# A nanobody against lytic cellulose monooxygenase

The surface this nanobody covers is a patch of strands and loops on a fungal C4-dehydrogenating lytic cellulose monooxygenase, where tyrosines and methionines lie beside polar side chains. All structures and binding outcomes here are computed rather than measured.

Target sequence: MKVLATLLASVGLVAAHGYVDNATIGGQYYQFYQPYMDPYMGNNKPQRISRSIPGNGPVENVDSIDVQCNAGSVPAPLHAPAAAGSTVTLHWTLWPDSHMGPVITYMARCPDSGCQNWSPGTSAVWFKIKEGGREGTSNNWAATPLMKSPATYQYTIPSCIRPGYYLVRHEIIALHAAWAYPGAQFYPGCHQLQVTGGGSANPSNLVSFPGAYKSTDPGVTYDAYRAQPYTIPGPAVFTC

Starting nanobody: EVQLVESGGGLVQAGGSLRLSCVASGIILSEVFVAWYRQPPGNERDWVATIDRVTTYYADSVKGRFTVSRDNAKNTLYLQMNSLEPEDTATYYCWDNRHQIWGQGTLVTVSS

Predicted structure:
Amino acid sequence: MKVLATLLASVGLVAAHGYVDNATIGGQYYQFYQPYMDPYMGNNKPQRISRSIPGNGPVENVDSIDVQCNAGSVPAPLHAPAAAGSTVTLHWTLWPDSHMGPVITYMARCPDSGCQNWSPGTSAVWFKIKEGGREGTSNNWAATPLMKSPATYQYTIPSCIRPGYYLVRHEIIALHAAWAYPGAQFYPGCHQLQVTGGGSANPSNLVSFPGAYKSTDPGVTYDAYRAQPYTIPGPAVFTC
Amino acid sequence: EVQLVESGGGLVQAGGSLRLSCVASGIILSEVFVAWYRQPPGNERDWVATIDRVTTYYADSVKGRFTVSRDNAKNTLYLQMNSLEPEDTATYYCWDNRHQIWGQGTLVTVSS
Repeated sequence: MKVLATLLASVGLVAAHGYVDNATIGGQYYQFYQPYMDPYMGNNKPQRISRSIPGNGPVENVDSIDVQCNAGSVPAPLHAPAAAGSTVTLHWTLWPDSHMGPVITYMARCPDSGCQNWSPGTSAVWFKIKEGGREGTSNNWAATPLMKSPATYQYTIPSCIRPGYYLVRHEIIALHAAWAYPGAQFYPGCHQLQVTGGGSANPSNLVSFPGAYKSTDPGVTYDAYRAQPYTIPGPAVFTC
Repeated sequence: EVQLVESGGGLVQAGGSLRLSCVASGIILSEVFVAWYRQPPGNERDWVATIDRVTTYYADSVKGRFTVSRDNAKNTLYLQMNSLEPEDTATYYCWDNRHQIWGQGTLVTVSS
């Protein structure tokens, strides 16, 4: 009997951090930047619509430019076409069940020439398009559905914004160690859209990253292990 | 549960061929980004090849010698390795990007 010579693999558990792996935009599949593949591909590097990230780890300093699009992020070469009013589906890597927190999405208008050679710096250019926080005082958070497959999250492009090129900033804030500052973990990523259709709206109440979040904000320094309400940081959601 | 199980490693002489398999359970390989990596003895893990839907990508060091493919009926990823060189000696790993998991690896030794 050769039964003892063969062992099946045990279940591998990869804990910790994450990022957006891919998206469906305008009916098309887009693999996002792969921090553990793309840097090693030399001349064969795929052209992406998402800006580079260094890995699956957090940004912890709210005053750093890293809070905008992650550490060392650089513009991507491409844009995904998407109609104003359409839904974008983002697919996260499986989110750790210990990392409760809000999920927040912003947009910023890029120059008319596109996003591929542009970064906003510290300019106030960002408007919030979707947010989710804590359901009352419960253990249900906007990040909770991402802890199981499929780890998908949807946002809708505002129907009224001008056509053109936009940078999307999407993040989870993990609050599992946020009872003191530093402690909150920011997982921002940015991707580039060519918005078609739409209207003539120019969103107001723009914010900067860094700038929109303060270490003293109740949504940044927060004890998630208490049954207490949660105030999502940043501006109000833009509505048409 | 998601599991990845590699097999097919072994000892082979330089110039030889070997086919590695990665059997997946708990996911549908045709719907995900999957890749082969390798870790030479005493070195960091290196990217080898990726299949993303129908598109394949290869590291320069293996291009033309290695072929990644998928059998959807068996939910299995393959790495066909031809014209093996001693520098290909490594533990080969299958990677599922969505779940951030590795298989256990399968050792390939290429003797001169």

Numbering runs sequentially along each chain, without an antibody scheme. Mutations are always in the binder, and each variant is compared with the parent sequence, the best design so far.

## 1. T50I and Y57R

Q: In CDR2, Thr50 rests on target Met37, and Tyr57 on target Met41 and Pro46. What is the expected binding outcome of T50I with Y57R?

A: Probably diminished binding, so the parent stays. No reliable pose emerges. A charged arginine may suit this nonpolar patch poorly, but either mutation could be responsible.

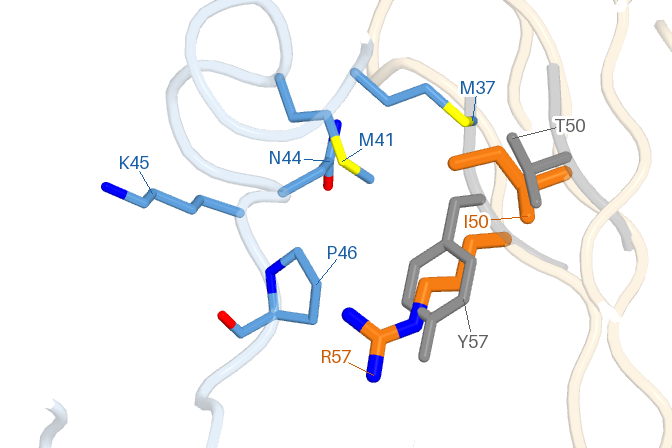
Y57R and T50I, with old side chains gray, new ones orange, and target residues, including Met37, Met41 and Pro46, blue. Dashes in these pictures mark polar contacts in a single prediction; the text goes by what most predictions agree on, which may be fewer bonds.

## 2. R98H and I101A

Q: In CDR3, Arg98 hydrogen-bonds backbone to backbone with target Leu94, while Ile101 grazes target Gly12 and Val14. Do R98H and I101A do anything to binding at all?

A: Yes, they greatly strengthen predicted binding, and both enter the parent sequence. His98 keeps the backbone bond, lies against target Thr93 and Leu94, and hydrogen-bonds to target Ser149 and the Trp92 backbone. Ala101 makes no lasting contact. The compact, polar histidine ring plausibly fits here, though neither mutation is tested alone.

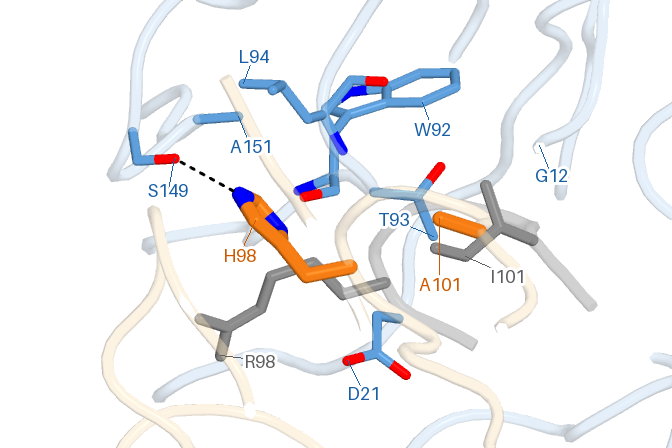
R98H and I101A with target Gly12, Trp92, Thr93, Leu94 and Ser149.

## 3. N97R

Q: Asn97 in CDR3 hydrogen-bonds to target Tyr19, Asp21 and Gln34. Can you tell whether N97R damages the interface?

A: Yes, predicted binding suffers badly, and the binder cannot be placed with confidence. Arginine could in principle pair with target Asp21, but is probably too long for this polar cluster.

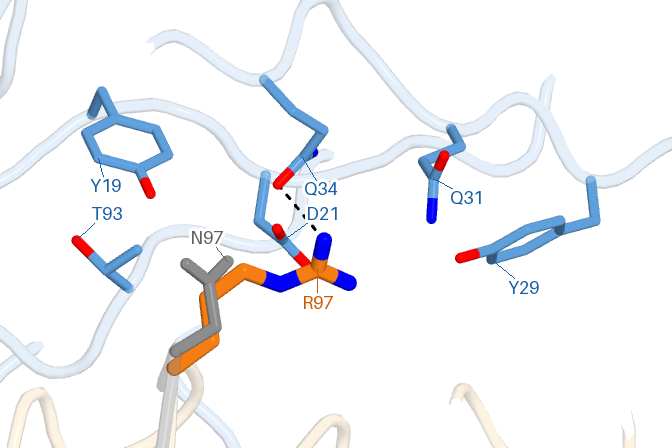
N97R with target Tyr19, Asp21 and Gln34.

## 4. F33Y and N97H

Q: Phe33 in CDR1 sits against target Gln31, Gln34 and Met37, and binder Asn97 bonds to the polar cluster. What is expected of F33Y with N97H?

A: Probably much weaker binding, with no dependable pose. A rigid histidine may miss the amide's hydrogen bonds, or the added tyrosine hydroxyl may crowd the interface.

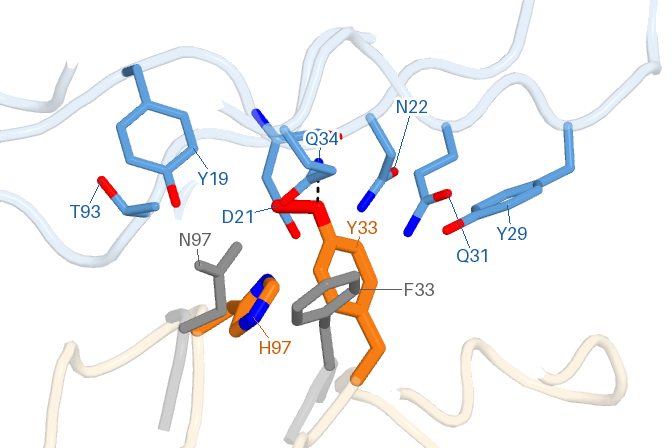
F33Y and N97H with target Tyr19, Asp21, Gln31 and Gln34.

## 5. V32I and H98E

Q: Val32 in CDR1 has no stable contact, whereas His98 engages target Trp92, Thr93, Leu94 and Ser149. Do V32I and H98E affect binding?

A: Yes, they are predicted to weaken it. Ile32 brushes target Asn22 and Tyr29. Glu98 keeps the bonds to target Leu94 and Ser149 and meets target His91, but loses the histidine's other contacts. The pose shifts, separating binder Tyr57 from target Pro46 and breaking binder Asn97's bond to target Gln34. Losing the ring may contribute to that shift.

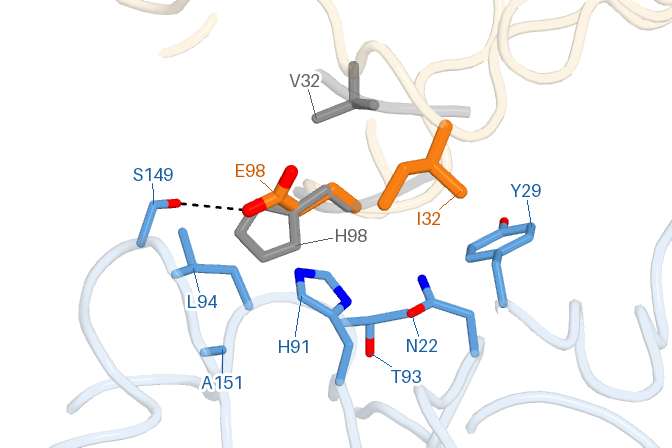
H98E and V32I with target Asn22, Tyr29, His91, Leu94 and Ser149.

## 6. N97Q

Q: The parent's Asn97 bonds to target Tyr19, Asp21 and Gln34. Does N97Q damage the interface?

A: No, predicted binding benefits greatly, and Gln97 is carried forward. It bonds to target Tyr19 and Asp21 and now also packs against them, though the Gln34 bond is absent. Binder Trp95 gains contact with target Tyr36, binder Gln100 trades its bond to target Tyr19 for one to the His17 backbone, and binder His98 leaves target Thr93. An extra methylene seems to tighten the fit while preserving the amide's ability to donate and accept hydrogen bonds.

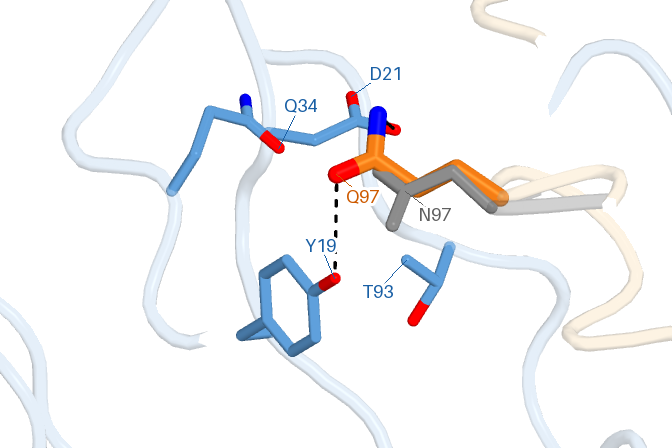
N97Q with target Tyr19, Asp21, Gln34 and Thr93.

## 7. T50A and Y57T

Q: Binder Thr50 touches target Met37, and binder Tyr57 now covers target Met37, Met41 and Pro46. What should we expect from T50A with Y57T?

A: Probably much poorer binding. Ala50 hardly reaches target Met37, and Thr57 retains only target Met41. A new hydrogen bond from binder Lys63 to target Asn44 does not compensate. The smaller side chains likely leave the nonpolar patch underfilled.

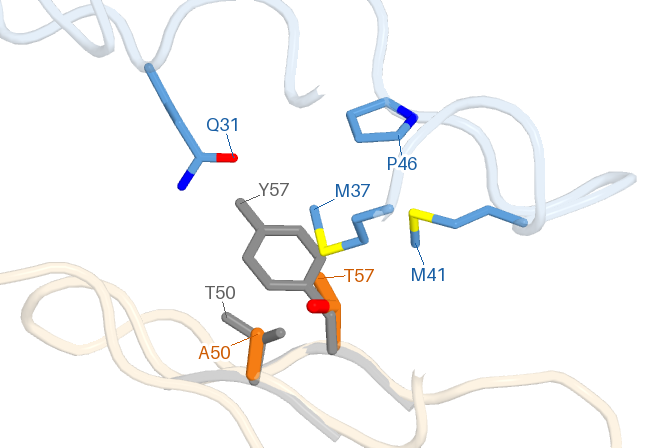
Y57T and T50A with target Met37, Met41 and Pro46.

## 8. F33W and W95L

Q: Binder Phe33 contacts target Gln31, Gln34 and Met37, while Trp95 in CDR3 leans on target Tyr36. Do F33W and W95L change binding at all?

A: Yes, modelled binding weakens sharply, and no trustworthy pose is found. Tryptophan may be too bulky at position 33, or leucine too small at 95.

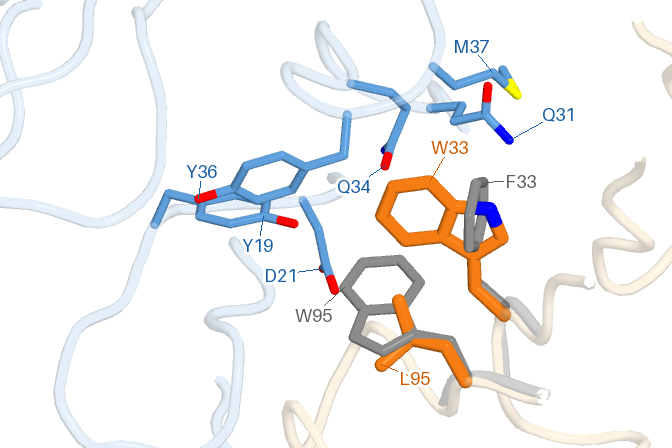
F33W and W95L laid onto the parent's pose, with target Gln31, Gln34, Tyr36 and Met37.

## 9. R53M and Q100T

Q: Arg53 in CDR2 lies against target Tyr29. Gln100 in CDR3 bonds to target Asn56 and the His17 backbone and touches target Thr93. Would R53M with Q100T harm the interface?

A: Yes, binding is expected to suffer severely, and the binder's placement is uncertain. Threonine may be too short to reach glutamine's partners, although R53M could also contribute.

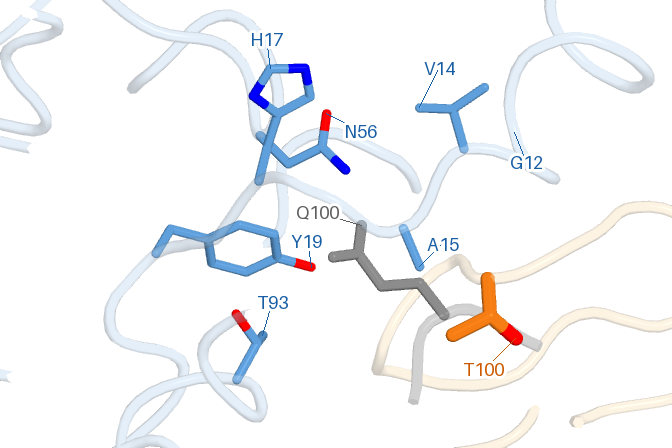
Q100T with target His17, Asn56 and Thr93.

## 10. Y57D and H98E

Q: Binder Tyr57 covers the target's methionine patch, and binder His98 bonds to target Trp92, Leu94 and Ser149. What is the expected outcome of Y57D with H98E?

A: Probably greatly diminished binding, without a credible pose. Burying aspartate against nonpolar side chains is generally costly, and removing the histidine ring may add to the loss.

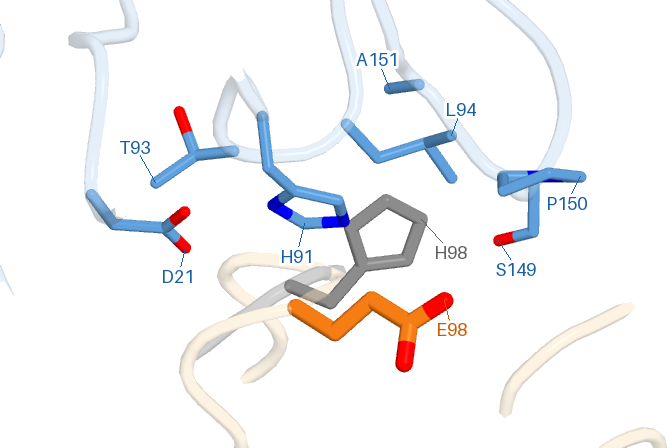
H98E with target His91, Leu94 and Ser149.

## 11. R53T and Y57W

Q: Binder Arg53 rests on target Tyr29, and binder Tyr57 on the methionine patch. Do R53T and Y57W do anything to binding?

A: Yes, predicted binding falls steeply, and no pose is convincing. An aromatic ring at 57 thus does not guarantee a fit: tryptophan may be too large, or threonine may give up useful packing at 53.

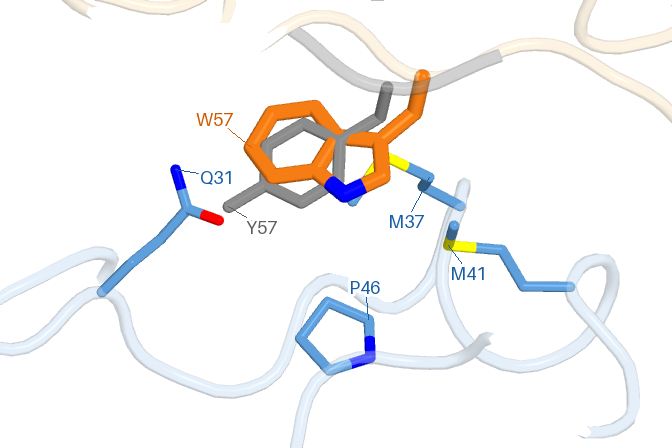
Y57W with target Met37, Met41 and Pro46.

## 12. Q100R

Q: Binder Gln100 reaches target His17, Asn56 and Thr93. Can you tell whether Q100R damages the interface?

A: Yes, this mutation alone makes predicted binding far worse and leaves the pose unresolved. Arginine is longer, charged and unable to accept side-chain hydrogen bonds, any of which could spoil the fit.

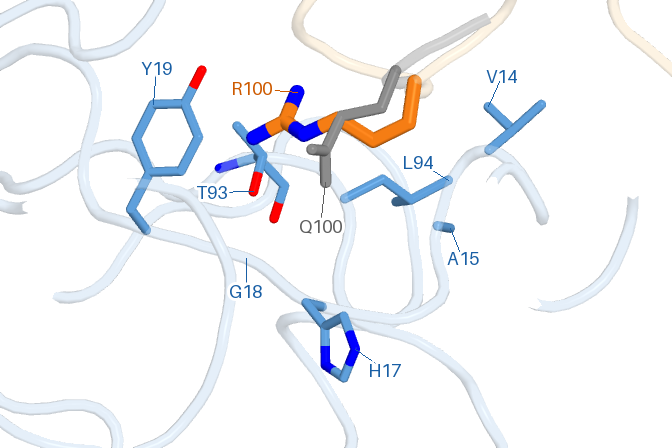
Q100R laid onto the parent's pose, with target His17, Tyr19 and Thr93.

## 13. F33A and A101W

Q: Binder Phe33 meets target Gln31, Gln34 and Met37, while Ala101 in CDR3 has no regular partner. What outcome is expected from F33A with A101W?

A: Probably a large loss of binding. Ala33 only skims target Gln31, and Trp101 skims target Leu13 and Val14. Binder Asp52 gains contact with target Tyr29 and Gln31, and binder His98 with target Thr93. However, binder Gln97 loses its bonds to target Tyr19 and Asp21 and its packing on that tyrosine. A gap at 33 or added bulk at 101 may unsettle the polar cluster.

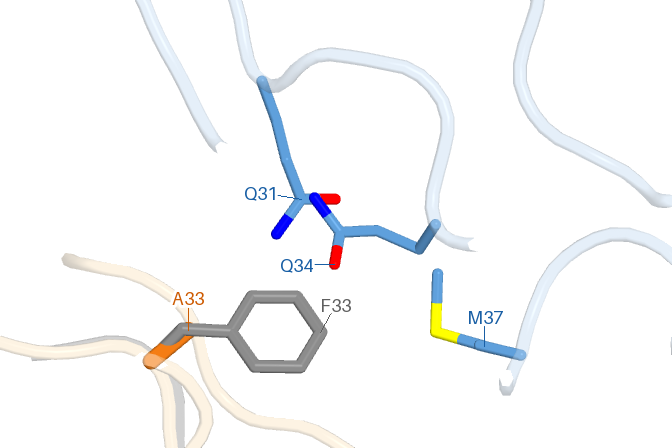
F33A with target Gln31, Gln34 and Met37.

## 14. Y57K and A101I

Q: Binder Tyr57 lies across target Met37, Met41 and Pro46, and binder Ala101 makes no consistent contact. Do Y57K and A101I alter binding?

A: Yes, they greatly weaken computed binding, with no reliable pose. Earlier parents carry Ile101 and still dock, which casts suspicion on the charged lysine without isolating it.

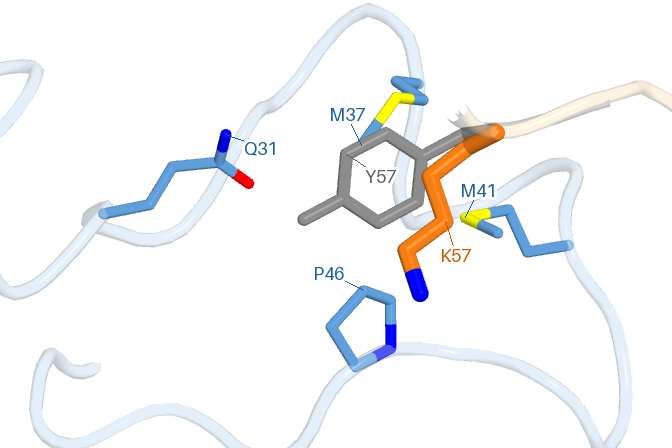
Y57K laid onto the parent's pose, with target Met37, Met41 and Pro46.

## 15. F33L and V54A

Q: Binder Phe33 touches target Gln31, Gln34 and Met37, while Val54 in CDR2 has no persistent contact. Would F33L with V54A damage the interface?

A: No, binding is predicted to benefit, and both mutations join the parent sequence. Leu33 contacts only target Gln34, and Ala54 remains unengaged. In the binder's framework, Tyr37 gains packing on target Tyr36, and Trp47 on target Tyr40. Binder Gln100 adds a bond to target Thr93, while binder His98 loses its bond to the target's Trp92 backbone. Contacts at the mutated positions do not explain the gain, but a medium-sized leucine may let its neighbours settle closer.

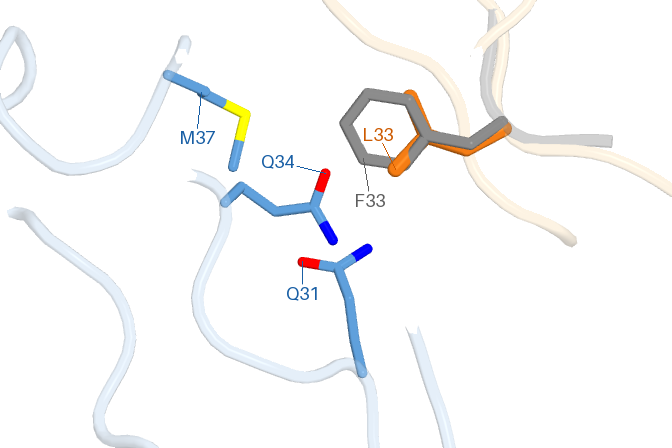
F33L with target Gln31, Gln34 and Met37.

## 16. Q100L

Q: Binder Gln100 now hydrogen-bonds to target Asn56, Thr93 and the His17 backbone. What is the expected binding outcome of Q100L?

A: Probably diminished binding, so Gln100 stays. Leu100 nestles against target Tyr19, Asn56 and Thr93, and the pose shifts. Nonpolar contact apparently cannot replace the amide's hydrogen bonds.

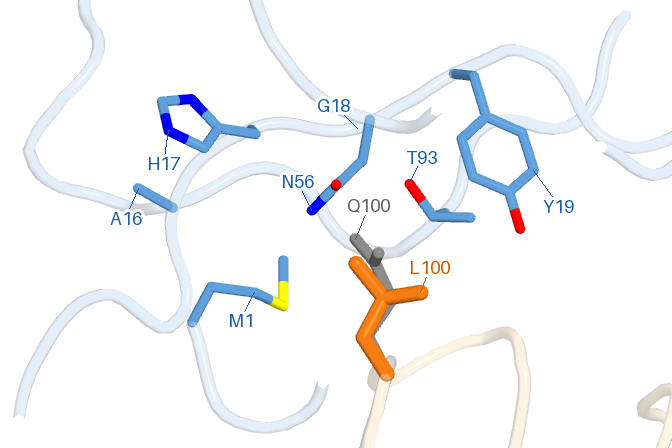
Q100L with target His17, Tyr19, Asn56 and Thr93.

## What this target wants from a binder

The best design is variant 15, which carries F33L, V54A, N97Q, R98H and I101A. It is predicted to bind far better than the start, with a confidently modelled interface.

Final sequence: EVQLVESGGGLVQAGGSLRLSCVASGIILSEVLVAWYRQPPGNERDWVATIDRATTYYADSVKGRFTVSRDNAKNTLYLQMNSLEPEDTATYYCWDQHHQAWGQGTLVTVSS

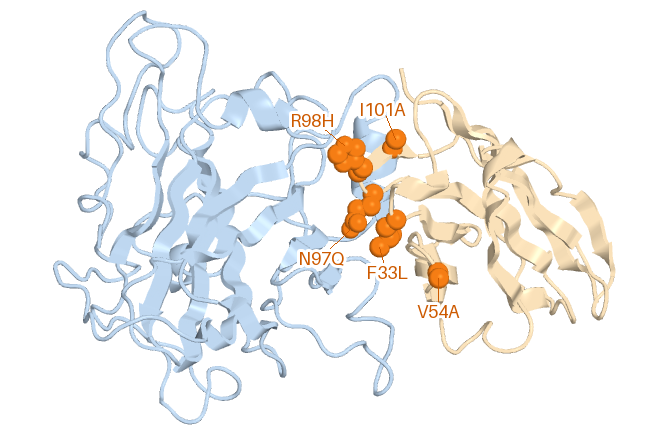
The whole final complex, with the target pale blue, the binder pale orange, and side chains that differ from the start as orange spheres.

In CDR3, the predictions favor uncharged polar side chains of suitable reach. Gln97, the only gain traced to a single mutation, bonds to target Tyr19, Asp21 and Gln34 in the final model. Gln100 bonds to target His17, Asn56 and Thr93. His98 pairs with the target's Leu94 backbone and bonds to target His91 and Ser149.

They also favor aromatic cover over the target's nonpolar loop: binder Tyr37 and Trp95 on target Tyr36, binder Trp47 on target Met37, Tyr40 and Met41, and binder Tyr57 on the methionines and target Pro46. Binder Thr50 adds contact with target Met37, and binder Asp52 and Arg53 engage target Tyr29. A medium-sized nonpolar residue appears to suit binder position 33, while alanine suffices at 54 and 101.

The predictions argue most directly against arginine at binder position 97 or 100 and leucine at 100. With less certainty, because the mutations come in pairs, they also disfavor replacing binder Tyr57, placing glutamate at 98, and either enlarging position 33 or cutting it back to alanine.